A glutamine, set just ahead of a pair of isoleucines on a strand, marked the site on the target, a DUF424 family protein from the DPANN group. A 64-residue minibinder faced this site with its second and third helices. All structures and binding effects here were computed, and only experiments could confirm them.

Target sequence: MLIVKEHIFEQTKTILAIVDEELLGKKIVEGNKILDLKSQFYKGKKMNELAILDKIRFSAQINAVGKKTISLLRKNKFIETTKTIGSVPYAQIILIRD

Starting binder: MLERIKNEYREKLLNAYTVEELKKVLREFVGRLQDEGFSGETVVLSAAELHVFWRKVQKARAAQ

Predicted structure:
Amino acid sequence: MLIVKEHIFEQTKTILAIVDEELLGKKIVEGNKILDLKSQFYKGKKMNELAILDKIRFSAQINAVGKKTISLLRKNKFIETTKTIGSVPYAQIILIRD
Amino acid sequence: MLERIKNEYREKLLNAYTVEELKKVLREFVGRLQDEGFSGETVVLSAAELHVFWRKVQKARAAQ
Repeated sequence: MLIVKEHIFEQTKTILAIVDEELLGKKIVEGNKILDLKSQFYKGKKMNELAILDKIRFSAQINAVGKKTISLLRKNKFIETTKTIGSVPYAQIILIRD
Repeated sequence: MLERIKNEYREKLLNAYTVEELKKVLREFVGRLQDEGFSGETVVLSAAELHVFWRKVQKARAAQ
């Protein structure tokens, strides 16, 4: 299952924070890089894949963390570049359409 | 350091006229912040700030 938090920032469209459920609440560190999944930024709700894909249609950005999240987004051709911290893949996706 | 990087990319956005150019600059900016070790929250919010900045620039361009 994936956890999704919707954020609205000023005059932008929705920003989605999407994380694998099992990663929520963890803090992953590699060198000077920190992936802090304890942050309220990631504290969303369980959401199935079809609902997530529907939400993406109205989103300007996606912050995606975890193998399951990245797999969903790559399968649906949203992934351009991924990076890792430890063994955890993550991506920031720019979807701006205006 | 964050504000200095934001300002560098605001300057680049003054030369972006289309949505595709905006997206290209924002992708570069995001990559730069990730390489520097900024949190995902900081990266997202900073990119949104630059998007808002660019919209203001576009509005000013259109007001002639």

Each variant was compared with the parent sequence, the best design up to that point. All mutations were in the binder.

## Variant 1: positions 34 and 48

p.Gln34Leu changed a helix 2 residue resting on target Lys83 and Tyr90, and p.Ala48Tyr a helix 3 residue against target Phe9. The variant ranked lower and was dropped. Leu34 kept the same neighbours, while Tyr48 also reached target Glu10 and Lys13, hydrogen-bonding to the former. Binder Arg55 now lay near Lys13, so charge repulsion may have contributed, but neither mutation could be blamed alone.

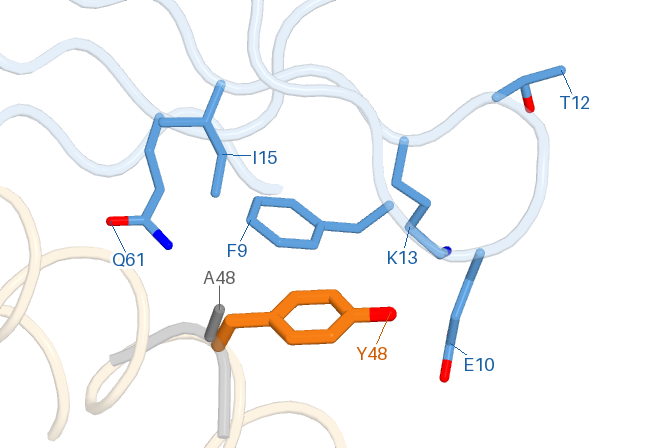
p.Ala48Tyr near Phe9, Glu10 and Lys13, with the old side chain gray, the new one orange and target residues blue. Dashes in these pictures mark polar contacts in a single prediction; the discussion ignores those that don't recur across predictions.

## Variant 2: position 48

p.Ala48Pro replaced the same alanine beside target Phe9. It was expected to hurt greatly, and no reliable binding arrangement emerged. Proline lacks the backbone NH that a helix needs for hydrogen bonding, so it probably distorted helix 3.

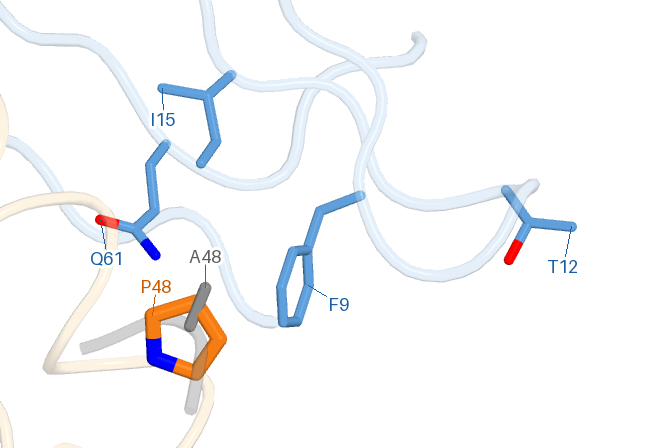
p.Ala48Pro near target Phe9 and Ile15.

## Variant 3: positions 27 and 44

p.Arg27Ala removed a helix 2 side chain that touched target Ile94 and formed a salt bridge with Glu80. p.Val44Arg replaced a helix 3 valine nestled among target Ile15, Phe41 and Asn63, its backbone bonded to Gln61. The pair ranked far lower, and the complex could not be modelled with confidence. Lost packing at 27, crowding at 44, or both could have been responsible.

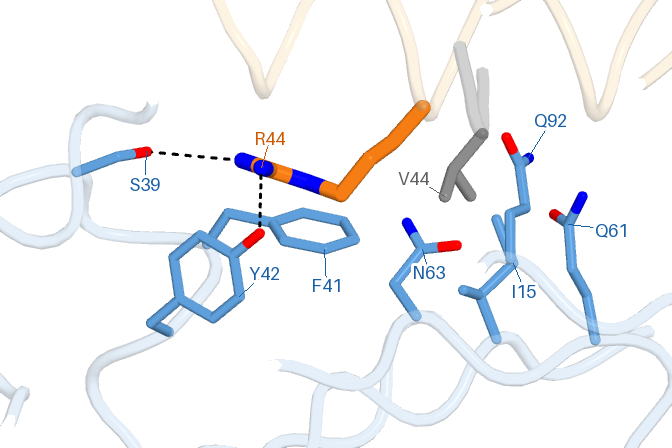
p.Val44Arg near target Ile15, Phe41, Gln61 and Asn63.

## Variant 4: positions 23 and 44

p.Lys23Met altered a helix 2 contact with target Ile94 and Ile96, while p.Val44Tyr put a ring where valine had met Ile15, Phe41 and Asn63. Together they were expected to hurt badly, leaving the binder's placement uncertain. Tyrosine may have been too bulky, though the methionine was not tested separately.

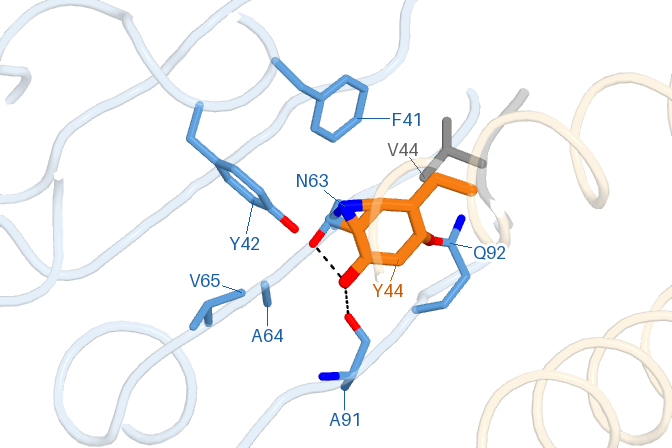
p.Val44Tyr near target Phe41, Tyr42, Asn63 and Gln92.

## Variant 5: positions 36 and 51

p.Glu36Leu changed a helix 2 residue whose backbone bonded to target Asn32, and p.His51Lys a helix 3 residue lying against target Thr12 and Ile96. This variant ranked much lower and gave no trustworthy complex, so there were no contacts to explain why.

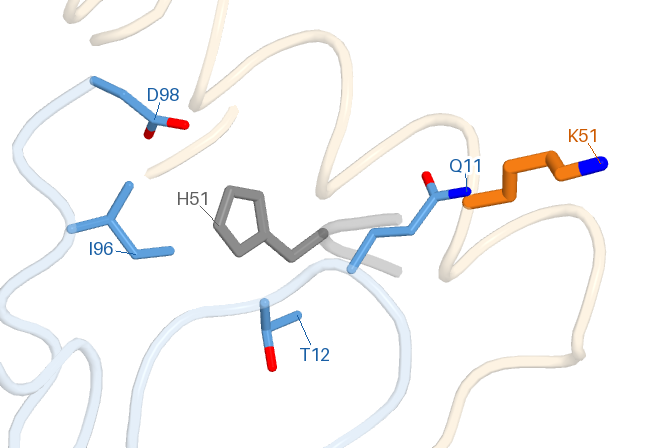
p.His51Lys, overlaid on the parent's pose, near target Thr12 and Ile96.

## Variant 6: position 35

p.Asp35Pro replaced the helix 2 aspartate paired with target Lys83. A large drop in rank followed, with no dependable docking. Proline removed the negative charge and probably strained the helix too.

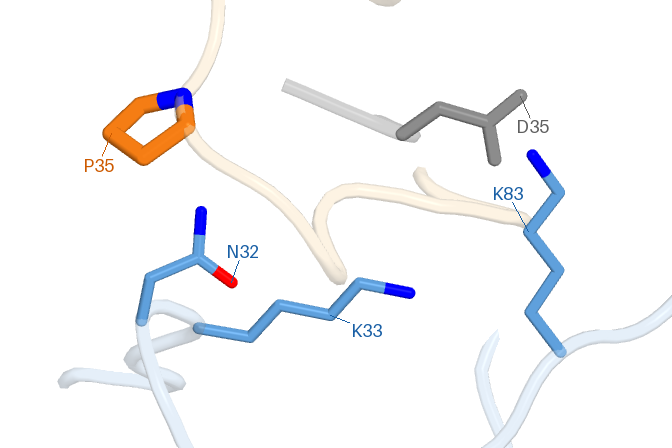
p.Asp35Pro, overlaid on the parent's pose, near target Lys33 and Lys83.

## Variant 7: position 44

p.Val44Ser put a small polar side chain in place of the valine touching target Ile15, Phe41 and Asn63. It was expected to help and entered the parent sequence. Ser44 still touched Ile15 and Phe41, kept the backbone bond to Gln61, and added hydrogen bonds to Asn63 and Gln92. Its hydroxyl apparently satisfied these target amides, which valine's methyl groups could not do.

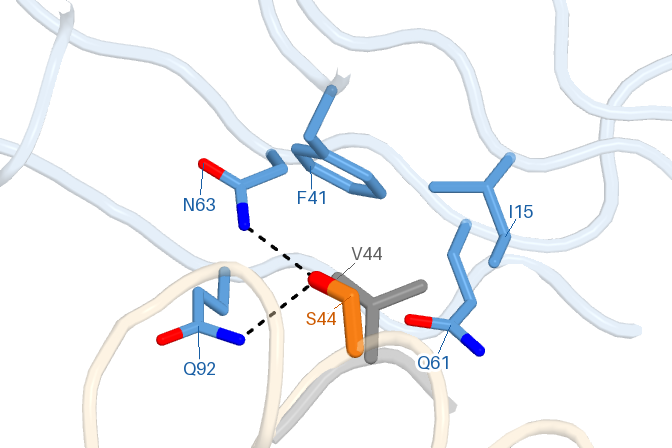
p.Val44Ser among target Ile15, Phe41, Gln61, Asn63 and Gln92.

## Variant 8: positions 27 and 52

p.Arg27Tyr replaced an arginine that now lay against target Ile94 and bonded to its backbone. p.Val52Ser changed a helix 3 valine touching target Glu10. The variant ranked higher, and both mutations were kept. Tyr27 preserved the arginine's interactions, while Ser52 hydrogen-bonded to Glu10. A ring plausibly suited the isoleucine, and a hydroxyl the carboxylate, but their contributions could not be separated.

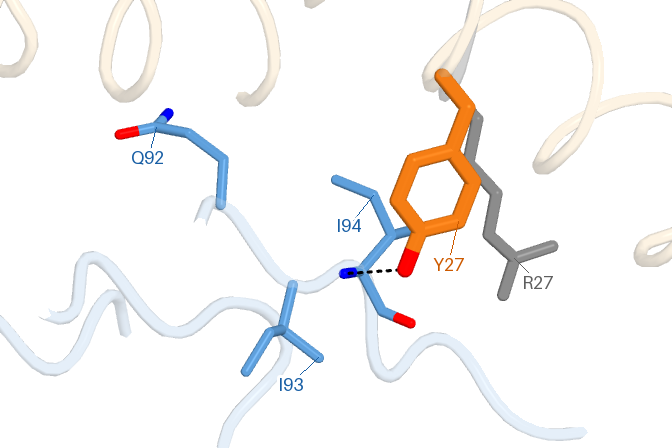
p.Arg27Tyr beside target Gln92, Ile93 and Ile94.

## Variant 9: positions 40 and 48

p.Gly40Gln added a side chain to a helix 3 residue whose backbone bonded to target Asn63, and p.Ala48Val enlarged the contact with target Phe9. The pair was expected to help and was carried forward. Gln40 lay against target Leu35 and Tyr90, kept the Asn63 bond, and bonded to Gln92 through backbone and side chain. Val48 touched both Phe9 and Ile15. Either mutation may have filled unused space, and binder Arg55 also moved away from target Lys13.

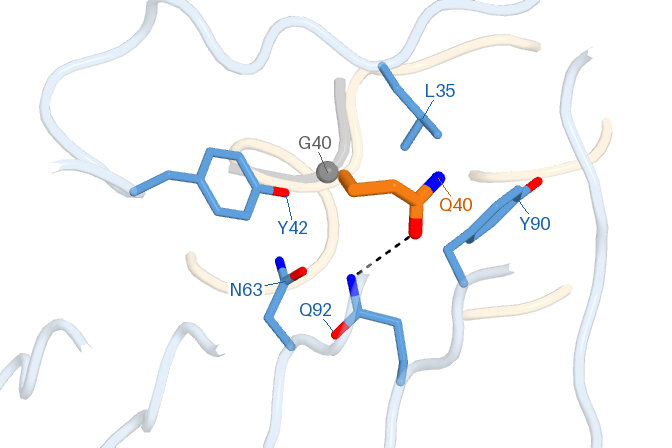
p.Gly40Gln near target Leu35, Asn63, Tyr90 and Gln92.

## Variant 10: position 26

p.Leu26Phe enlarged a helix 2 residue resting on target Ile94. It ranked lower, so leucine stayed. The ring additionally reached target Gln61 and Ile93, and new salt bridges appeared elsewhere, but binder Val19, Lys23 and Gln34 lost contacts. The extra bulk may have shifted the helix.

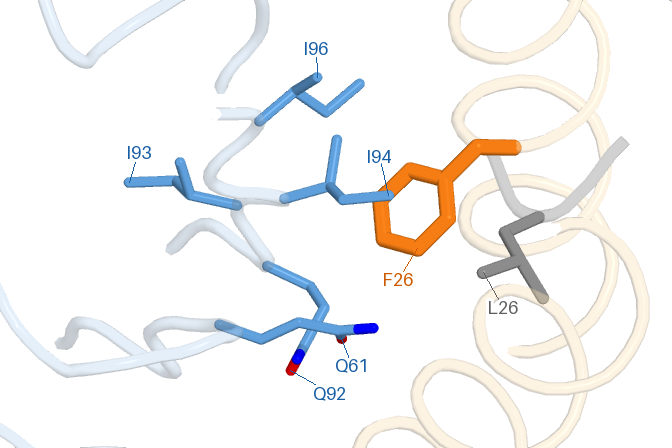
p.Leu26Phe near target Gln61, Ile93 and Ile94.

## Variant 11: position 44

p.Ser44Asp placed a charge where serine had bonded to target Gln61, Asn63 and Gln92. This was expected to hurt severely. Aspartate kept those bonds and packed more extensively, yet binder Asp35 lost its salt bridge and Gln40 its bond to Asn63. Burying a carboxylate beside target Ile15 and Phe41 probably cost more than the hydrogen bonds repaid.

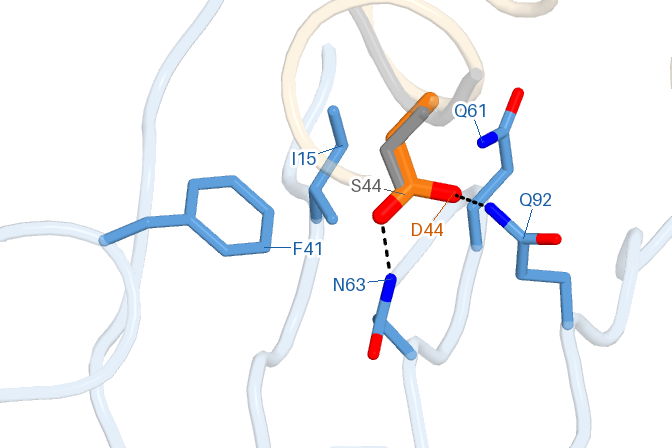
p.Ser44Asp among target Ile15, Phe41, Asn63 and Gln92.

## Variant 12: positions 22 and 44

p.Leu22Met changed a helix 2 contact with target Ile96, and p.Ser44His replaced the serine bonded to Asn63 and Gln92. The variant ranked far lower, without a credible bound arrangement. Crowding at 44 would fit the arginine and tyrosine results, although each of these large residues came with a second mutation.

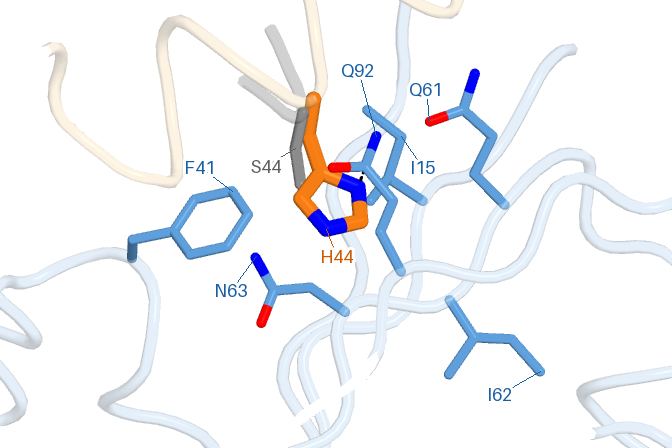
p.Ser44His near target Ile15, Phe41, Asn63 and Gln92.

## Variant 13: position 36

p.Glu36Lys reversed the charge of a residue that by now only grazed target Asn32. The rank was essentially unchanged, and glutamate stayed. Lysine was equally remote, suggesting that charge mattered little here.

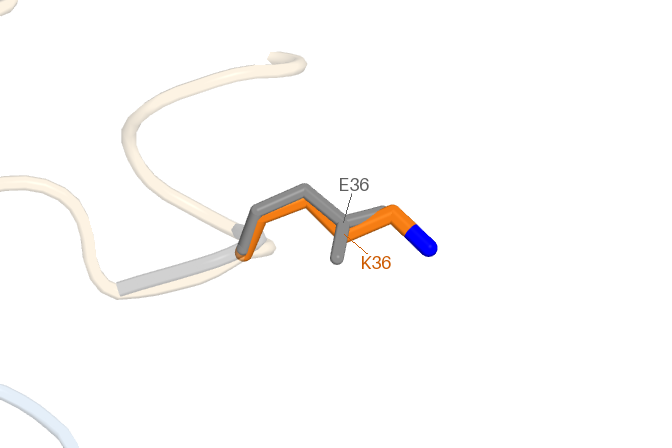
p.Glu36Lys, with no target residue close enough to draw.

## Variant 14: positions 40 and 47

p.Gln40Asn shortened the residue touching target Leu35 and Tyr90 and bonding to Asn63 and Gln92. p.Ala47Ile enlarged a helix 3 residue that scarcely reached target Gln61. The variant ranked about level and was not adopted. Asn40 kept the backbone bonds and Tyr90 but lost Leu35 and the side-chain bond, while Ile47 settled against Gln61 and Ile94. Gains and losses may have cancelled.

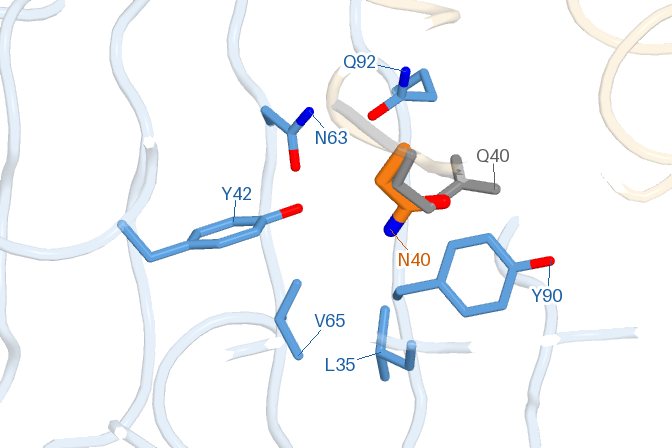
p.Gln40Asn near target Leu35, Asn63, Tyr90 and Gln92.

## Variant 15: positions 27 and 43

p.Tyr27Lys removed a ring that covered target Ile93 and Ile94, along with a bond to the Ile94 backbone. p.Val43Leu enlarged a helix 3 contact with target Gln92. The combination was expected to hurt greatly. Lys27 still touched Ile94 and paired with Glu80, but lost Ile93 and the backbone bond. Leu43 remained on Gln92, whose side-chain bond from binder Gln40 disappeared. Either disturbance could have outweighed the salt bridge.

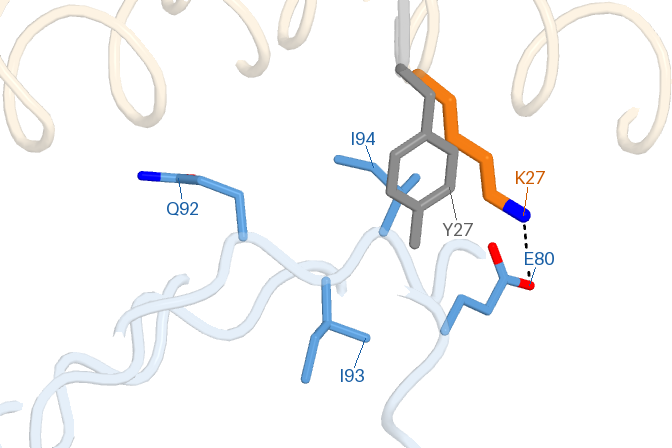
p.Tyr27Lys near target Glu80, Ile93 and Ile94.

## Variant 16: position 26

p.Leu26Arg introduced a charge where leucine had met target Ile94. It ranked much lower. Arginine kept that contact and hydrogen-bonded to target Gln61, but binder Val19, Tyr27 and His51 lost contacts. Like phenylalanine, it was probably too large, with the added cost of a partly buried charge.

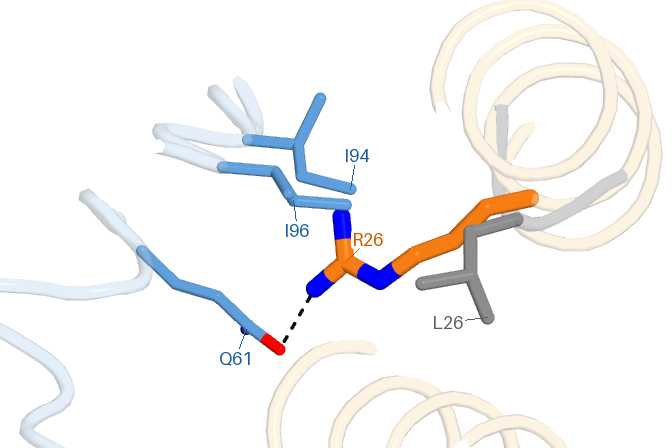
p.Leu26Arg near target Gln61, Ile94 and Ile96.

## Variant 17: positions 40 and 48

p.Gln40His replaced the glutamine bonded to target Asn63 and Gln92, and p.Val48Ala trimmed the valine touching Phe9 and Ile15. These were expected to hurt considerably. His40 kept Leu35, Tyr90 and Asn63 but no longer bonded to Gln92. Ala48 lost Ile15, and binder Leu45 left Phe9. Both the polar network and the hydrophobic packing appeared weakened.

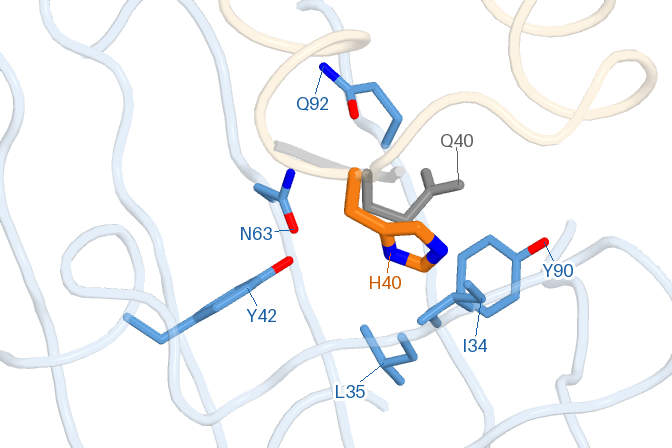
p.Gln40His near target Leu35, Asn63, Tyr90 and Gln92.

## The design and its site

Variant 9 was the best overall, carrying p.Arg27Tyr, p.Gly40Gln, p.Val44Ser, p.Ala48Val and p.Val52Ser. It ranked far higher than the start, with a confidently predicted interface.

Final binder: MLERIKNEYREKLLNAYTVEELKKVLYEFVGRLQDEGFSQETVSLSAVELHSFWRKVQKARAAQ

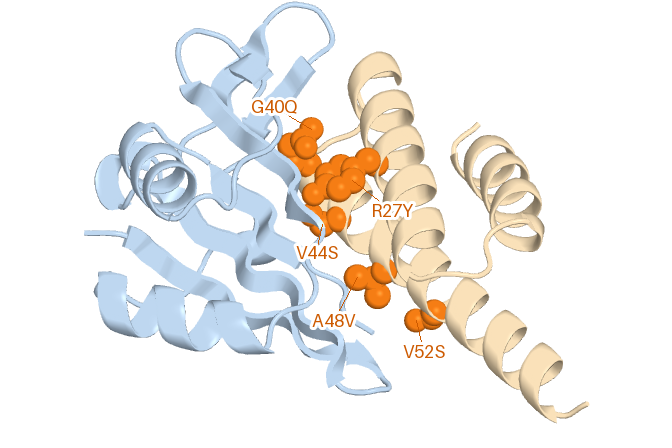
The final complex, with the target pale blue, the binder pale orange and the mutated side chains as orange spheres.

The predictions favored a small, neutral hydrogen-bonding residue at binder position 44, facing target Asn63 and Gln92; serine there was the only gain traced to a single mutation. Paired mutations supported an amide at 40 near Gln92, a compact hydrophobe at 48 against Phe9 and Ile15, tyrosine at 27 over Ile93 and Ile94, and a hydroxyl at 52 toward Glu10. Leucine was preferred at 26, against Ile94. Binder Val19, Leu22 and His51 covered target Ile96, while Gln34 and Asp35 engaged Lys83.

The predictions disfavored bulk or charge at 26 and 44, and proline within the contacting helices. Added hydrogen bonds or salt bridges were not enough when the surrounding fit suffered.